# Tuning a nanobody against N-(5'-phosphoribosyl)anthranilate isomerase

The target is N-(5'-phosphoribosyl)anthranilate isomerase from Flavobacteriaceae: MKLKVCGMKYNPEEVAQLQPDYLGFIFWTPSSRFYDSDSIADVPKNIKKVGVFVDASIEGVFEKIETYELDGVQLHGNESPEFCRTLKEEFIPFRAQSRKKIATNSKEVSTAPDLTKLEIIKVFSIKNDFDFSVLSKYENVCDYFLFDTKGRLPGGNGYIFDWNILTDYPSTKPYFLSGGIGLDEVNSLRSFLDSPASKMCYAIDVNSKFESEPGLKKIQQLKEFKKLLSNNFQLKSDNS

The starting nanobody, numbered sequentially rather than by an antibody scheme: EVQLVESGGGLVQAGGSLRLSCVASGITYVPELMAWYRQPPGNERDWVATIENDVLRYADSVKGRFTVSRDNAKNTLYLQMNSLEPEDTATYYCWDWDNLIWGQGTLVTVSS

Modelled complex:
């Protein structure tokens, strides 16, 4: 099971010390967690950097990939299957052109793969129910789905999504589970991860429940979360 | 089935005030993030203000003059616009993050 921590803004370096598998950076101006620094400094190369976009242009996405050296993109708006296909198909020529510029100006010997794959994550919001048939159009144009379980119930605070709806998940594509996951959800999350409903759950995505303010992560709470779920974050699939 | 309907737009003199409303119907939950955008004539939609849970954010051009708020019991988002300027003339749109939907818009015209 992989861990993604999204909404990096003020302390990505401190979060990186916890060795999550992914860090998420939001490039959508209306967000309180909008990442507006000129660079992403001091994040180890073994941690994948994911840019989060909402209905951005292809050109805007590529600009952020280049500027921040992103390993993946999270498409959190109304992006079409055609948008995802275009992004997937045009990335290879884009990366090749960028590498030509670097190679002509550098004496470095690279041992990294010459062609870095861009991970494409398409987001679907799930509240009370979900029509899984919409996923079929995305099967061949993204690498992962992300299910964002969120919203506040009337008269109240946020709600815990019933993850058992994922028992009906019809695909073999791996997905990220997201939405309102914090320390209070650990027992429910462990029950889900031990159930058949989690068969294709690749990663857990966390954000706002681990903050003192938007974009400032609570490191000790993230450590505690990893500790409480340590068996689930180990490579259990390797021991089958 | 979720719909957003804006109202409260109109003609106002520079220095005046207006309050916009956005009523959401078909919602069985409290939206996590709602926003106001505006589209000046012949231009793109620009972000104006966001309410994200209890966090309020504003574009620099409206900070100190506009206030976003909501009444969860009425499923209504508000934009209080004070000290209006001719540059605030636009169609104002409500946006719901959870459903990725727009309202139809309400026109605000600020005369000099």
């Amino acid at each position: 099971m992989k861990l993604k921590v999204c909404g990096m803004k003020y302390n990505p370096e401190e979060v990186a010390q916890l060795q999550p598998d992914y860090l998420g950076f939001i490039f959508w101006t209306p967000s309180s967690r909008f990442y507006d620094s000129d660079s992403i400094a001091d994040v180890p190369k073994n941690i994948k950097k994911v840019g989060v976009f909402v209905d951005a242009s292809i050109e805007g996405v590529f600009e952020k990939i280049e500027t921040y050296e992103l390993d993946g993109v999270q498409l959190h708006g109304n992006e079409s299957p055609e948008f995802c296909r275009t992004l997937k198909e045009e990335f290879i020529p884009f990366r090749a052109q960028s590498r030509k510029k670097i190679a002509t100006n550098s004496k470095e010997v690279s041992t990294a793969p010459d062609l870095t794959k861009l991970e494409i994550i398409k987001v679907f919001s799930i509240k009370n129910d979900f029509d899984f048939s919409v996923l079929s159009k995305y099967e061949n144009v993204c690498d992962y789905f992300l299910f964002d379980t969120k919203g506040r119930l009337p008269g109240g605070n946020g709600y815990i999504f019933d993850w058992n709806i994922l028992t009906d998940y019809p695909s073999t594509k791996p997905y990220f589970l997201s939405g309102g996951i914090g320390l209070d959800e650990v027992n429910s999350l462990r029950s889900f991860l031990d159930s058949p409903a989690s068969k294709m759950c690749y990663a857990i995505d966390v954000n706002s429940k681990f903050e003192s303010e938007p974009g400032l992560k609570k490191i000790q709470q993230l450590k505690e979360f990893k500790k409480l779920l340590s068996n689930n974050f180990q490579l259990k699939s390797d021991n089958s | 089935e979720v719909q957003l309907v804006e109202s409260g737009g109109g003609l106002v003199q520079a220095g005046g005030s207006l309050r916009l409303s956005c009523v959401a119907s078909g919602i069985t939950y409290v939206p996590e993030l709602m926003a106001w955008y505006r589209q000046p004539p012949g231009n793109e939609r620009d972000w104006v203000a966001t309410i994200e849970n209890d966090v309020l954010r504003y574009a620099d051009s409206v900070k100190g003059r506009f206030t976003v708020s909501r009444d969860n019991a009425k499923n209504t988002l508000y934009l209080q616009m004070n000290s209006l300027e001719p540059e605030d003339t636009a169609t104002y749109y409500c946006w719901d993050w959870d459903n990725l939907i727009w309202g139809q818009g309400t026109l605000v015209t600020v005369s000099s």

All structures and effects on binding here are computed predictions, not measurements.

## The CDR1 loop

Is the binder predicted to bind better or worse after V30→D?

Prediction: Far worse. Binder V30 rests against target R152, and their backbones share a hydrogen bond. Aspartate might seem a natural partner for arginine, but the mutant cannot be placed reliably on the target. Losing valine's nonpolar surface is a possible cause.

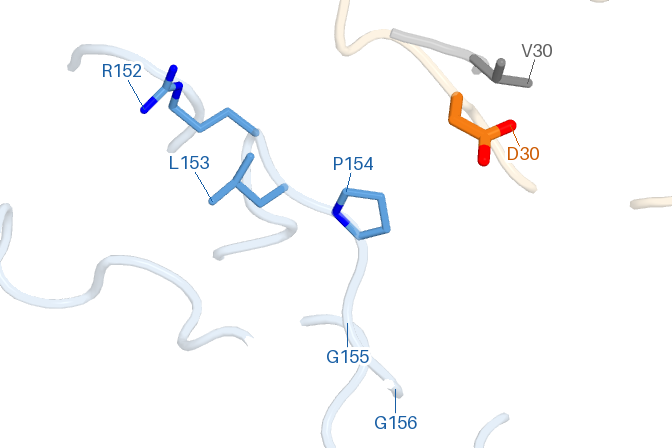
V30→D near target R152, L153 and P154, with the old side chain gray, the new one orange and target residues blue. Dashes in these pictures mark polar contacts in a single prediction; the text goes by what most predictions agree on, which may be fewer bonds.

Is the expected effect of L33→Y on affinity enhancing, neutral or detrimental?

Prediction: Strongly detrimental. Binder L33 makes a hydrophobic contact with target W28, and with tyrosine no convincing complex emerges. The larger, more polar ring may not fit beside the tryptophan.

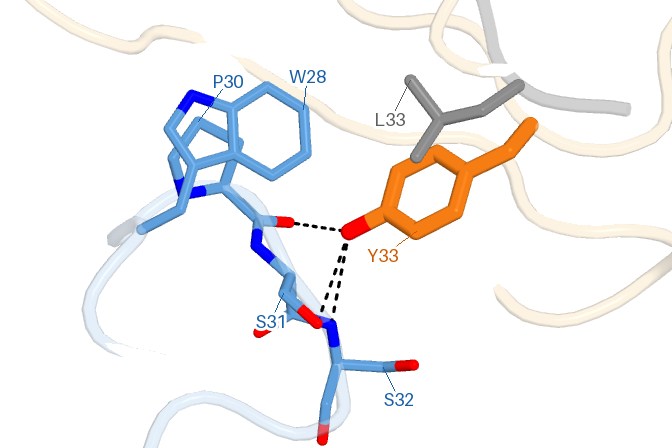
L33→Y beside target W28, P30, S31 and S32.

## The target's lysines and arginines

If we introduce N99→D, should we expect the binder to improve?

Prediction: Yes, improvement is expected. N99, in CDR3, has no stable partner, whereas aspartate forms a salt bridge with target K127. Adding a complementary charge at almost the same size probably explains the gain, though binder T50 also picks up contact with target P30. This mutant becomes the reference, the design that changes are made on and compared with.

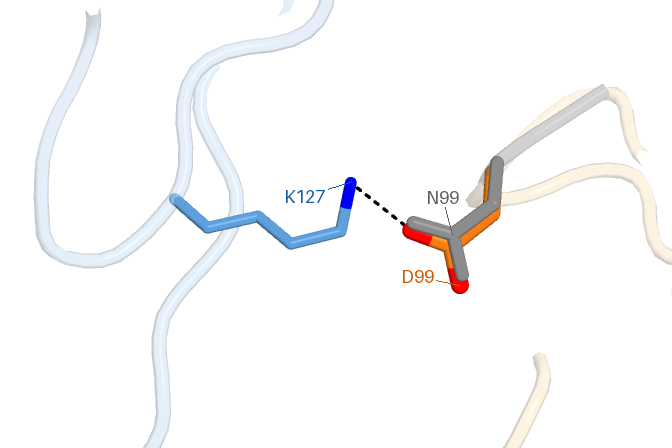
N99→D with target K127.

How does predicted affinity respond to E52→P?

Prediction: It falls. E52, in CDR2, hydrogen-bonds to the backbone and side chain of target S32 and pairs with target R33. Proline does none of this, and binder T50 loses its packing against target P30. Binder D54 takes over the salt bridge and binder V55 meets target P214, apparently without making up the loss.

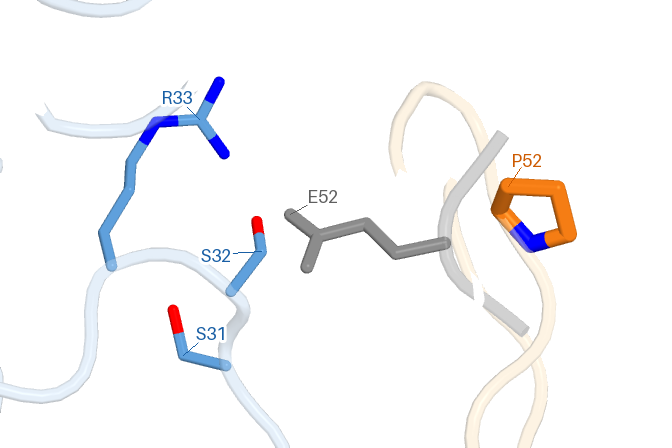
E52→P beside target S31, S32 and R33.

Would E32→I make modelled binding better or worse?

Prediction: Worse, apparently. In the reference, E32 of CDR1 forms a salt bridge with target K150. Isoleucine has no charge to offer the lysine and finds no lasting contact of its own, which likely accounts for the decline.

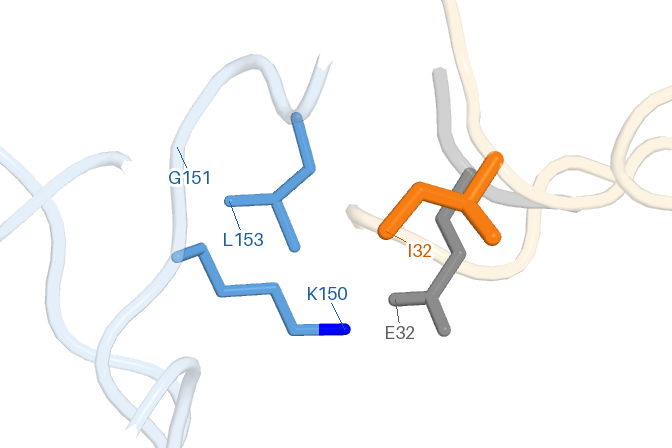
E32→I near target K150, G151 and L153.

How should we classify the predicted effect of T28→F: enhancing, neutral or detrimental?

Prediction: Neutral. T28, in CDR1, only grazes target R152, and phenylalanine makes no consistent contact. A large ring seems to add little without a surface to lie against. The reference keeps threonine.

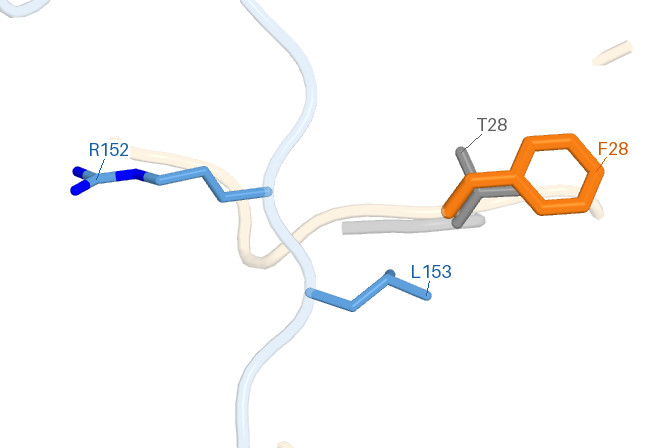
T28→F near target R152 and L153.

## The target loops around H76 and P30

Should we expect L100→K to improve the binder?

Prediction: Yes, expect a gain. L100, in CDR3, lies against target G77 and N78. Lysine shifts that contact to H76 and G77, while its backbone keeps the hydrogen bond to N78. Its long, flexible chain and charged tip may suit this polar loop better, although no salt bridge appears. K100 joins D99 in the reference.

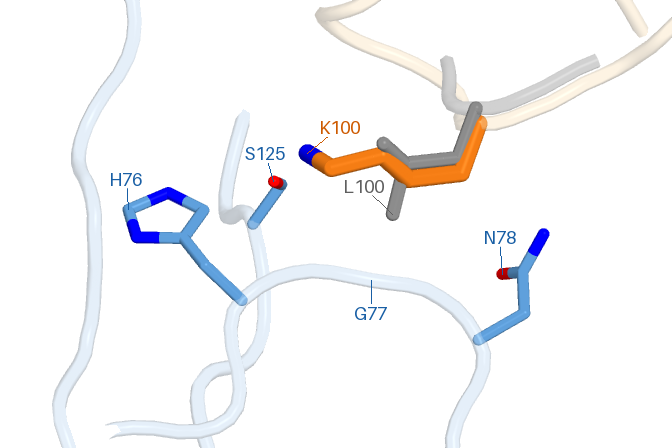
L100→K with target H76, G77, N78 and S125.

What happens to predicted affinity with T50→L?

Prediction: It drops. T50, in CDR2, only brushes target P30 in this reference. Leucine makes fuller contact with the proline, but its neighbours lose out: binder W47 parts from target T29, binder E52 loses its bond to the target S32 backbone, and binder R57 stops leaning on target S31. The extra bulk plausibly nudges the whole loop away.

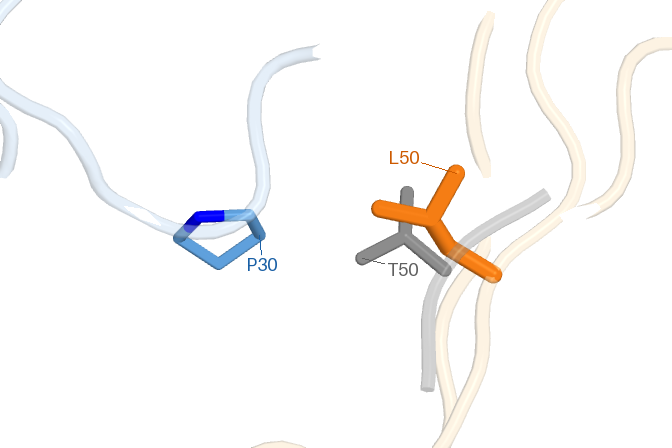
T50→L with target P30.

Is binding expected to be better or worse after W97→Q?

Prediction: Better. W97, in CDR3, touches target W28, V54 and H76. Glutamine still reaches W28 and V54, and trades the packing against H76 for a hydrogen bond to its backbone. An amide that satisfies this backbone seems more useful than a large aromatic surface. Q97 is carried forward.

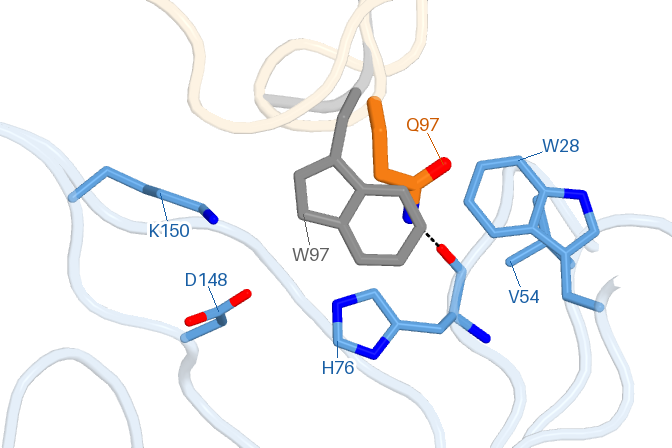
W97→Q among target W28, V54, H76, D148 and K150.

Is E52→T predicted to be enhancing, neutral or detrimental?

Prediction: Detrimental. Threonine loses the hydrogen bonds to target S32 and the salt bridge to R33, and a new pairing of binder E32 with target K150 does not rescue it. Since proline also falls short here, the position probably needs glutamate's reach and charge.

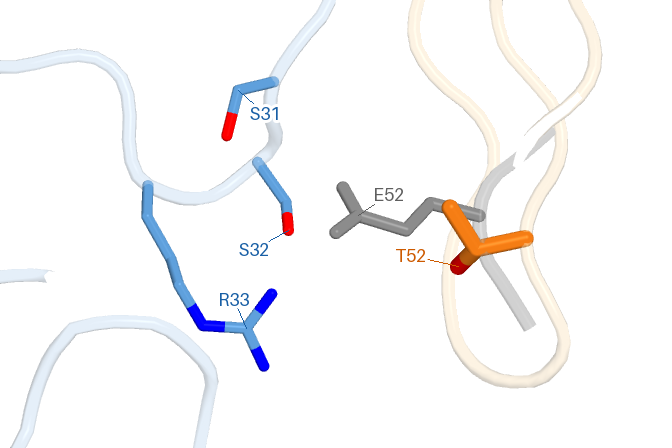
E52→T beside target S31, S32 and R33.

## The K150 loop and the surface around W28

If we make Y29→M, should we expect an improvement?

Prediction: No, expect no meaningful difference. Y29, in CDR1, sits against target K127, K150 and G151. Methionine keeps the K150 and G151 contacts, and binder E32 gains a salt bridge with K150. Touching K127 may matter little, or the new bridge may offset its loss. Tyrosine stays.

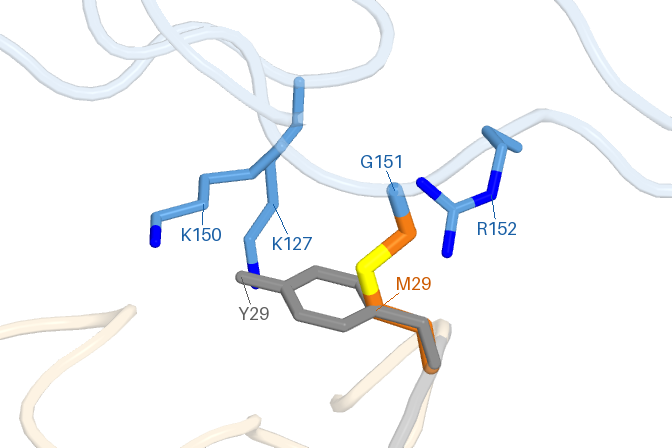
Y29→M with target K127, K150, G151 and R152.

Where does predicted affinity go with Q97→L?

Prediction: It goes down. Leucine preserves contact with target W28 and V54, but its side chain cannot hydrogen-bond to the H76 backbone. The mutant declines even though binder K100 gains packing against target N78. Glutamine outdoes both leucine and tryptophan, which points to that hydrogen bond as its advantage.

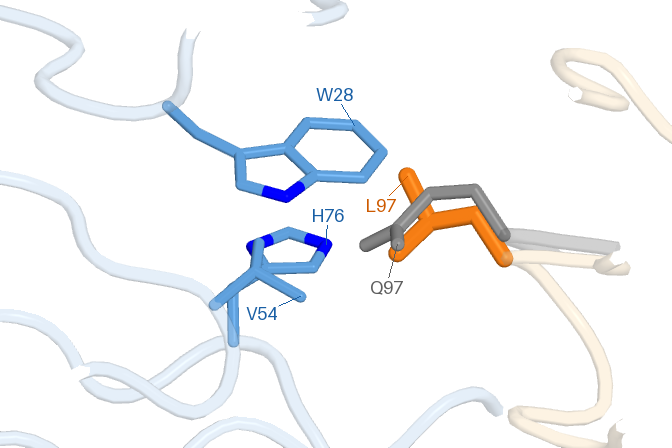
Q97→L among target W28, V54 and H76.

Would we predict better or worse binding after T50→D?

Prediction: Much worse. In the current reference, binder T50 nestles against target P30 and hydrogen-bonds to its backbone. The mutant has no trustworthy bound arrangement to inspect, but a carboxylate would be a poor partner for proline's nonpolar ring and carbonyl oxygen. Together with the leucine result, this suggests a site for a small, uncharged hydrogen-bond donor.

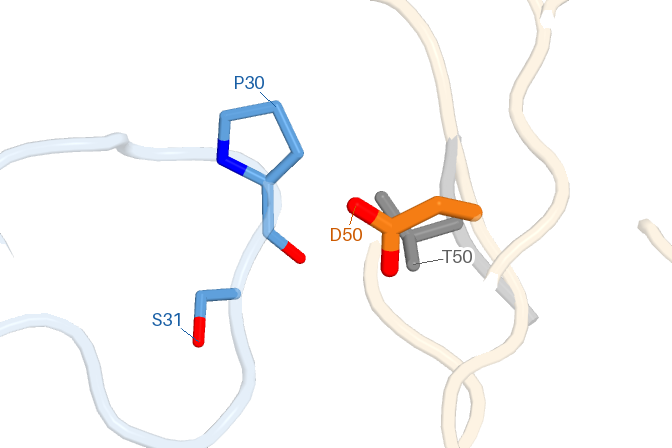
T50→D, laid onto the reference's pose, with target P30 and S31.

Does Y29→L count as enhancing, neutral or detrimental for computed affinity?

Prediction: Neutral. Leucine contacts target K127, K150 and G151 just as tyrosine does, so the aromatic ring and its hydroxyl appear dispensable. The reference is unchanged.

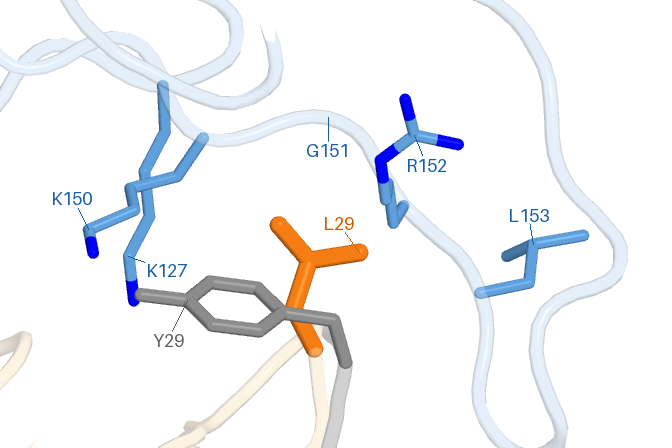
Y29→L with target K127 and K150 through L153.

Should we expect a better binder from Y29→G?

Prediction: No, it should be similar. Glycine gives up the side-chain contacts but forms a main-chain hydrogen bond with the backbone of target R152. That arginine also gains contact with binder P31 and a salt bridge with binder D96, while binder E32 pairs with target K150. The loops seem able to rearrange and compensate. The reference retains Y29.

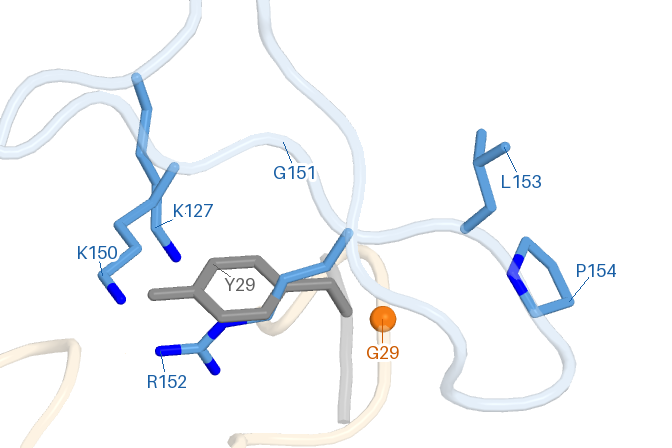
Y29→G with target K127 and K150 through P154.

## The whole interface

The best design carries N99→D, L100→K and W97→Q, all in CDR3, and is predicted to bind far better than the start, with a confidently modelled interface.

Its sequence: EVQLVESGGGLVQAGGSLRLSCVASGITYVPELMAWYRQPPGNERDWVATIENDVLRYADSVKGRFTVSRDNAKNTLYLQMNSLEPEDTATYYCWDQDDKIWGQGTLVTVSS

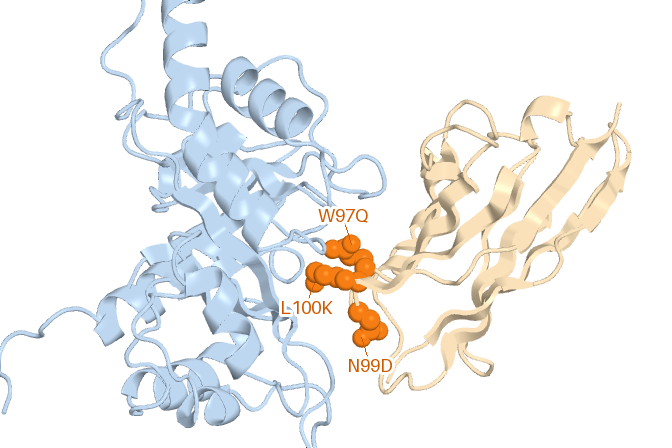
The final complex, with the target pale blue, the binder pale orange and side chains that differ from the start as orange spheres.

What does this target want? Along its loop from W28 to R33, the predictions favor keeping the original fit: leucine at binder 33 against W28, a small hydroxyl-bearing threonine at 50 against P30, and glutamate at 52 reaching S32 and R33. Binder Y37, W47, R57 and W95 also hold this loop in the model, though no mutant tests them.

In CDR3, the predictions favor well-placed polar groups: glutamine at 97 for the target H76 backbone, aspartate at 99 for target K127, and lysine at 100, which lies along target H76 and G77 and hydrogen-bonds to S125 in the final model. Acidic side chains also suit target K150, which pairs with binder D98 and, in some models, binder E32.

Binder positions 28 and 29 tolerate the changes tried, without gain. The predictions argue against aspartate at binder 30 or 50, extra bulk at 33 or 50, removing the acid at 32 or 52, and a purely hydrophobic side chain at 97.